Minibinder variants against bacterial ribosomal protein uS5

The site on bacterial small ribosomal subunit protein uS5 posed a problem of mixed chemistry. Nonpolar side chains lay among acidic and basic ones across strands, helices and loops, so a partner had to cover greasy surface without stranding charges away from water. The binder was a 77-residue miniprotein with two helices joined by a loop. All structures and binding outcomes described here were computed, and none was tested by experiment.

Target sequence: MPRDRFRKFDKERPKDEFESKLLDLARIAHTRAGGRKMRFRAVMITGDKKGKVGLGIAKGADVQIAIEKATRLSKKYLMTVPIVSETIPHEVAAKVGAAMVLLRPQRKGRGLVAGGTVRVVCTLAGIKNISSKILSKTGNKISNARATMEALRKLRKFEARNPKHETNSNDQNSKS

Starting binder sequence: QEYSKAELRRLIAEQYVKVRKLRHGYLNFRRLLRETVADGLQSDGKRRENEAWLEAAEARVFAAVDRYDALEAELAQ

A model of the two together, with the target as the first chain:
Amino acid sequence: MPRDRFRKFDKERPKDEFESKLLDLARIAHTRAGGRKMRFRAVMITGDKKGKVGLGIAKGADVQIAIEKATRLSKKYLMTVPIVSETIPHEVAAKVGAAMVLLRPQRKGRGLVAGGTVRVVCTLAGIKNISSKILSKTGNKISNARATMEALRKLRKFEARNPKHETNSNDQNSKS
Amino acid sequence: QEYSKAELRRLIAEQYVKVRKLRHGYLNFRRLLRETVADGLQSDGKRRENEAWLEAAEARVFAAVDRYDALEAELAQ
């Protein structure tokens, strides 16, 4: 019985609070002495749906290795997105290579109005309401993912009142 | 090639680890691919490529299980 053949190999690994999604998987040729060798490249997004999200890109000799490596990298390079009222605090854009992404805050109830790459990143980051558009003509999924991450990195919280001119250290809500 | 009982036990232990790693990788890939398809992130052509790679990953798991079972059968003799 096929299931019984796997039973003796069952051991669960501990789960963490992170969820990962595969954005892209590509087969790539790799030439070495002695001939051509095929490798795989995986693009992974990992997030906690509570503001943390990361992008990982890695190559491996088979699909499973590429996915495992990319997942580890996505957890290593997590960023924190400033989420306010289930959306981002302000409009941002970023360009990486030929990829250009625009992100706009949206009111509660509008949901995620985003293309596939941006939708996955925002979902794993925990952003409930946002609109976006990939403004580039490139189909390069890596550049699109990197542009999305860079746009999110530009976000600032709304609470600061002219932060360039505010030099006082204040740890107790006193006005100075 | 003939192996002693001690060598067979070592090979079985090594193969057990290999099967577990391949099985984990296959199940994880299967879950991720199912989610990518459900999210609408794949064209039909890309989906077929991914499904072919998933089938290849499954075949590697079964081949590794077949070798594990063969080593156990040899040890029992």

Each step made one mutation in the parent sequence, meaning the best design up to that point, and was compared with it.

The first step, V19->L, enlarged a valine in the binder's first helix that had rested against target F9. The model suggested that this did not affect recognition of the target. The leucine found no steady contact, binder R20 and V65 came away from F9, and R20 also left target K11. These contacts were apparently dispensable, and the parent sequence stood.

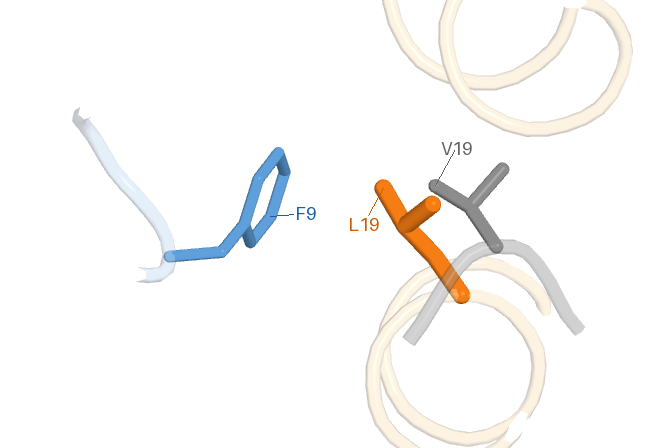
Binder V19->L near target F9, with the old side chain in gray, the new one in orange and the target in blue. In every panel, a dashed line is a polar contact in that particular model; the text counts only contacts that most of the models share.

The second step, R20->N, replaced a first-helix arginine that had touched target F9 and K11, its positive charge close to that of the lysine. Judged against the parent sequence, the mutation conferred essentially no change in predicted binding and was not kept. Asparagine touched the same residues, while binder R23 gained contact with F9 and a hydrogen bond to its backbone. The neighboring like charges had probably cost little.

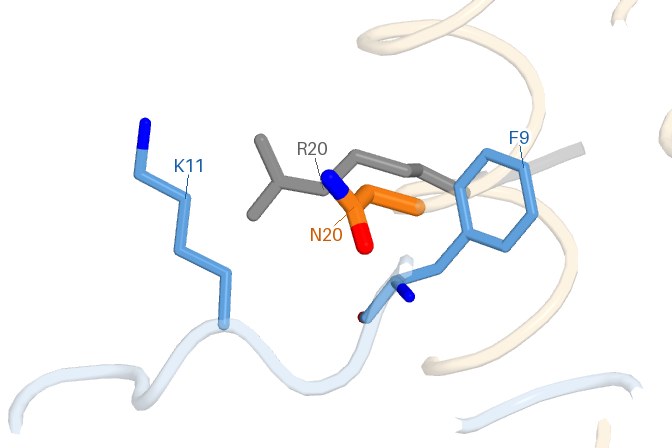
Binder R20->N with target F9 and K11.

In the third step, E72->W put tryptophan in place of a second-helix glutamate that had formed a salt bridge with target K8. It was predicted to be neutral for binding, and glutamate stayed. Tryptophan had no consistent partner. Elsewhere, binder Y26 reached target F6, and binder F62 replaced V65 against target R5. The lost bridge may have been worth little, or these shifts may have offset it.

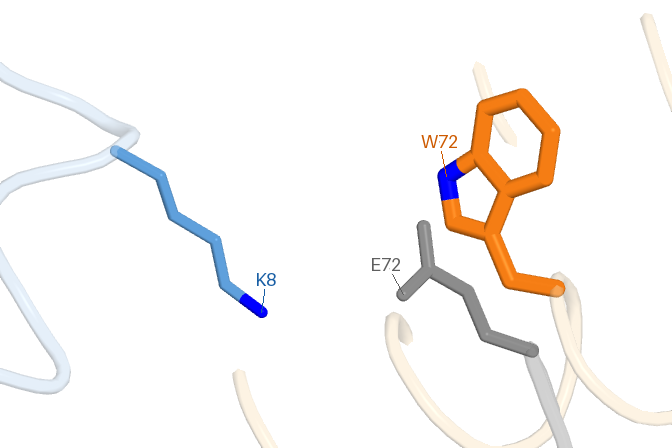
Binder E72->W with target K8.

The fourth step, R23->E, reversed the charge of a first-helix residue that had lain against target F6 and paired with target D10. Modeling indicated about the same recognition, so the parent sequence was retained. Glutamate still touched F6, and binder R30 took over the salt bridge to D10, which plausibly cushioned the reversal. Binder Y16 and V19 lost contact with target F9, as did binder R20 with target K11.

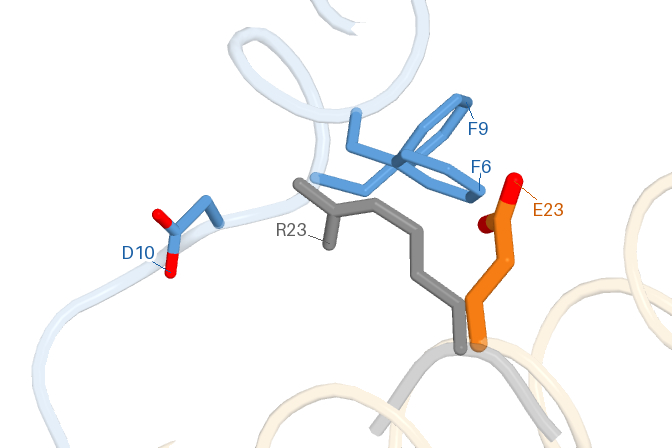
Binder R23->E with target F6, F9 and D10.

The fifth step, Y68->E, changed a second-helix tyrosine that had leaned on target K8 and F9. Compared with the parent sequence, it conferred diminished predicted binding and was dropped. The glutamate instead met target R5 in a salt bridge. Binder V19 and R20 lost F9, and R20 lost target K11, although binder W53 gained target A26. A new ion pair seemingly could not replace a ring covering F9 and the hydrocarbon part of K8.

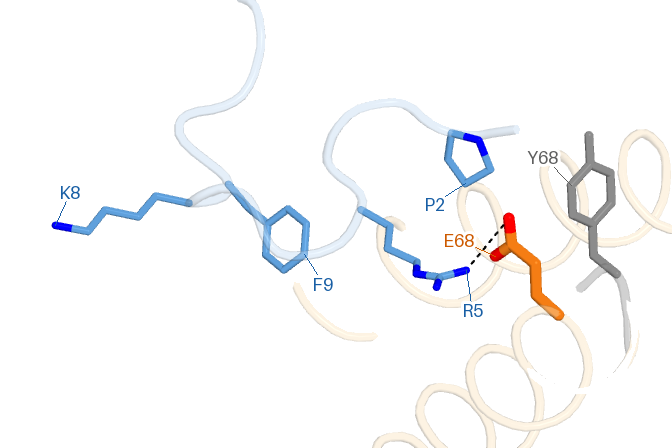
Binder Y68->E with target P2, R5, K8 and F9.

In the sixth step, D66->E lengthened a second-helix acid that had paired with target R5. The expected effect on binding was neutral, and aspartate remained. The longer side chain kept its charge but held no steady contact, suggesting that this bridge contributed little, perhaps because binder D69 also paired with R5.

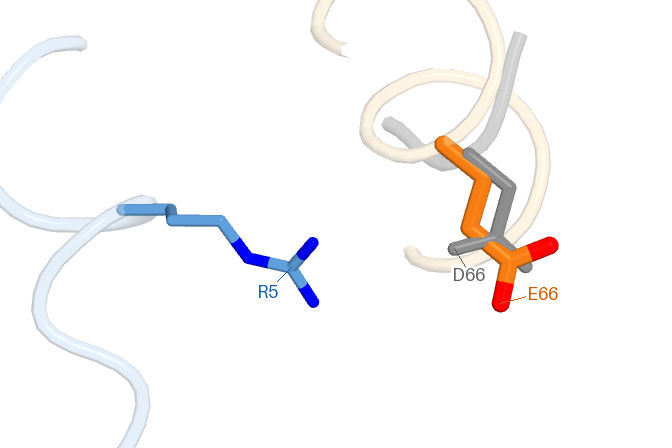
Binder D66->E with target R5.

The seventh step, F29->I, exchanged a first-helix ring that had covered the nonpolar target residues L25, V63 and I67. The model suggested that recognition was unaffected, and the mutation was not carried forward. Isoleucine kept V63 and I67 but traded L25 for target Q64. Binder W53 left target L25 and R27, binder E49 formed a salt bridge with R27, and binder T36 exchanged its hydrogen bond to the target L22 backbone for simple packing. The patch appeared able to adjust to a smaller hydrophobic residue.

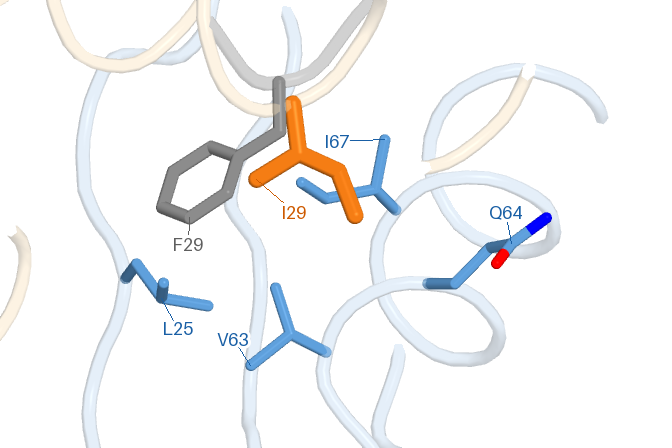
Binder F29->I with target L25, V63, Q64 and I67.

The eighth step, L32->S, placed a small polar residue where a first-helix leucine had nestled among target K21, L22, M44 and I67. Against the parent sequence, it conferred greatly diminished predicted binding and was rejected. The binder could no longer be placed reliably on the target, so no new contacts could be assigned. Serine presumably left a largely hydrophobic pocket unfilled.

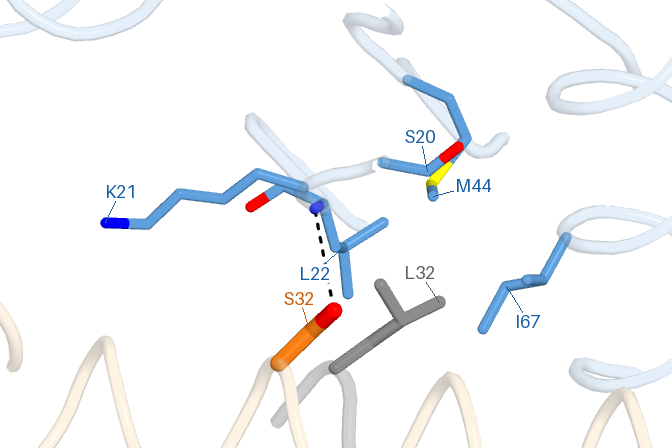
Binder L32->S with target S20, K21, L22, M44 and I67.

In the ninth step, K21->N altered the binder's own K21, a first-helix lysine that had only grazed target E68. The mutation was computed to be neutral for binding, and the parent sequence was unchanged. Asparagine made a backbone hydrogen bond with target Q64, while binder R20 slipped off target F9. That bond was apparently too little to yield a net gain.

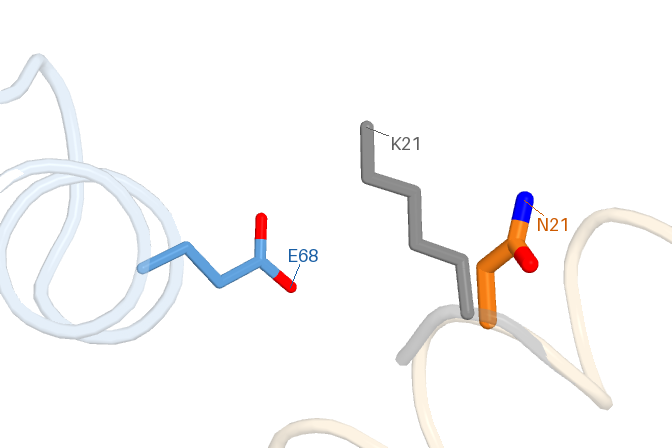
Binder K21->N with target E68.

The tenth step, R20->M, returned to the binder arginine lying against target F9 and K11. Modeled recognition was about the same, and arginine stayed. Methionine preserved that packing, while the bridge from binder E72 to target K8 disappeared. Since charged, polar and nonpolar residues had fared alike, position 20 seemed tolerant of varied chemistry.

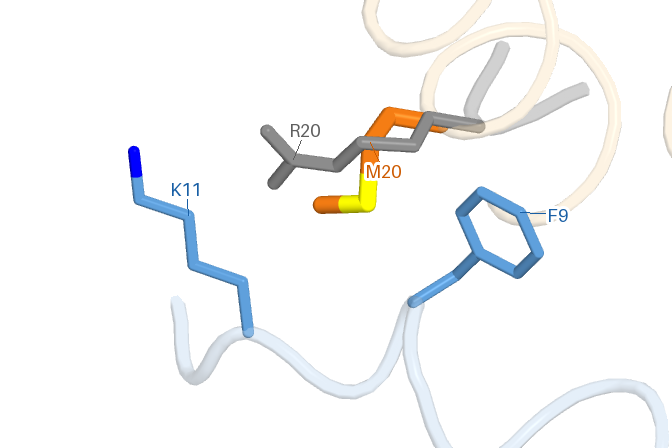
Binder R20->M with target F9 and K11.

The eleventh step, L32->M, substituted an unbranched nonpolar chain for the leucine that contacted target K21, L22, M44 and I67. Judged against the parent sequence, it conferred weaker predicted binding and was discarded. Methionine retained L22, M44 and I67 but lost K21. The penalty was smaller than with serine, suggesting that hydrophobicity met part of the pocket's needs and that leucine's branched, less flexible shape supplied a better fit.

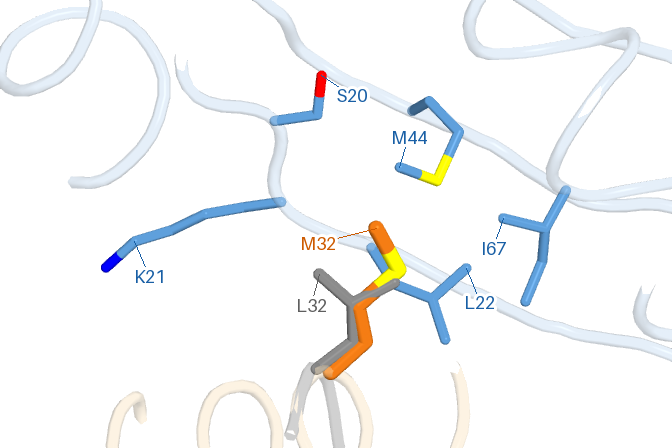
Binder L32->M with target S20, K21, L22, M44 and I67.

In the twelfth step, K21->Y put an aromatic residue in place of the binder lysine that had brushed target E68. It was predicted to be beneficial for binding, and this variant became the parent sequence. Tyrosine lay against Q64 and E68 on a target helix, with a backbone hydrogen bond to Q64 and a hydrogen bond to E68. Asparagine had made the backbone bond without benefit, so the gain probably came from the ring's packing and the bond to E68.

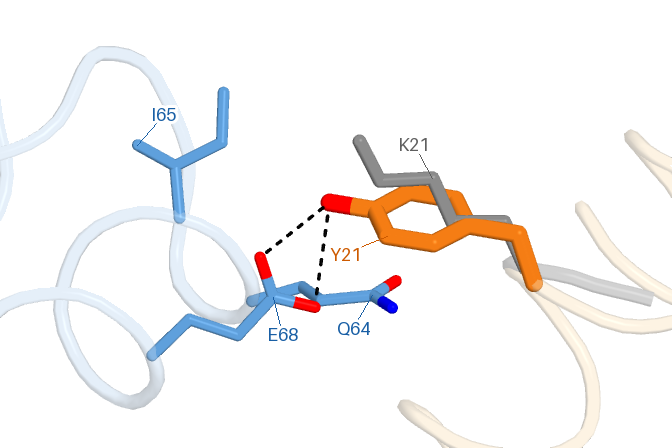
Binder K21->Y with target Q64, I65 and E68.

The thirteenth step, Y21->R, replaced that tyrosine, which had packed and hydrogen-bonded with target Q64 and E68. The model suggested that this hindered recognition, so tyrosine was kept. Arginine made no lasting contact despite the nearby acid. As with lysine, a flexible positive chain seemed less able than a flat ring to settle on this helix.

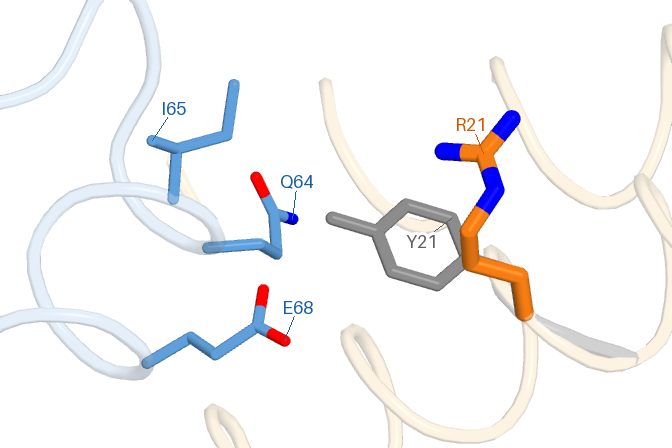
Binder Y21->R with target Q64, I65 and E68.

The fourteenth step, V65->A, trimmed a second-helix valine that had touched target F6 and F9. Relative to the parent sequence, it conferred improved predicted binding and was carried forward with Y21. Alanine kept F6, gave up F9 and made a backbone hydrogen bond with target R5. Binder Y16 gained a hydrogen bond to the backbone of target K8, while binder D69 lost its salt bridge to that lysine. The smaller side chain may have let the target's N-terminal backbone approach more closely.

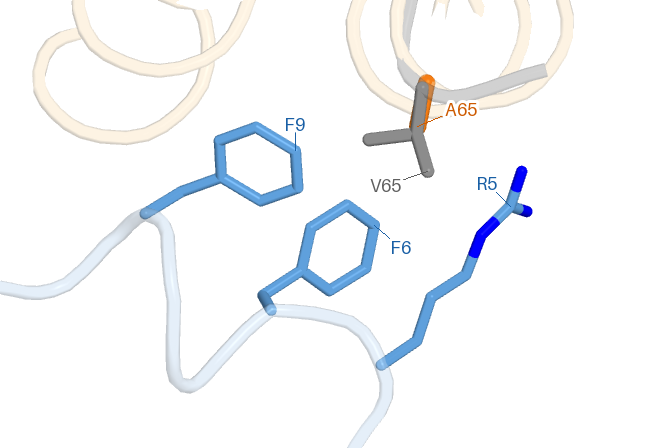
Binder V65->A with target R5, F6 and F9.

In the fifteenth step, Q42->F changed a glutamine in the binder's loop that had lacked any stable contact with the target. It was predicted to benefit binding and joined the parent sequence. Phenylalanine rested against D24 on a target strand. Binder K46 regained a salt bridge to D24 seen in the starting design, and binder N50 reached target L25. The ring may have steadied the loop and adjoining helix along the strand.

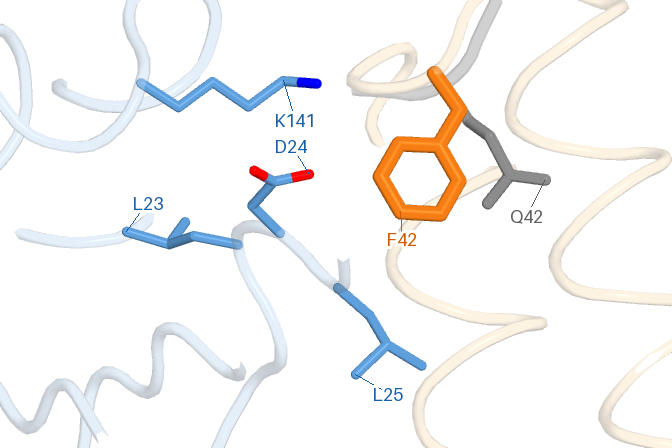
Binder Q42->F with target L23, D24, L25 and K141.

The best design overall combined K21->Y, V65->A and Q42->F, and its predicted binding ranked far above that of the start.

Final binder sequence: QEYSKAELRRLIAEQYVKVRYLRHGYLNFRRLLRETVADGLFSDGKRRENEAWLEAAEARVFAAADRYDALEAELAQ

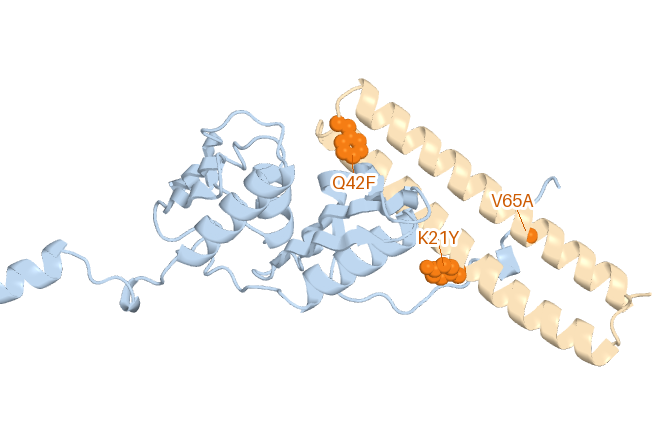
The whole final complex, with the target in pale blue, the binder in pale orange and the side chains that differ from the start as orange spheres.

The predictions favored a binder with leucine at position 32, seated among target K21, L22, M44 and I67, and tyrosine at 68 over target K8 and F9. They also favored tyrosine at 21 against target Q64 and E68, a small alanine at 65 beside target R5 and F6, and phenylalanine at 42 against target D24. Position 29 accepted either phenylalanine or isoleucine. Binder T36, D39, K46 and W53 lined the target's strands in the final model, but were never varied, so their importance remained unknown.

The substitutions to avoid, according to the models, were serine above all and also methionine at binder position 32, glutamate at 68, and a long basic side chain in place of the ring at 21. Single changes at 19, 20, 23, 66 and 72 made little difference, even when a salt bridge was lost. Predicted binding at this site appeared to depend more on side-chain shape and close packing than on any one of the charge pairs tested.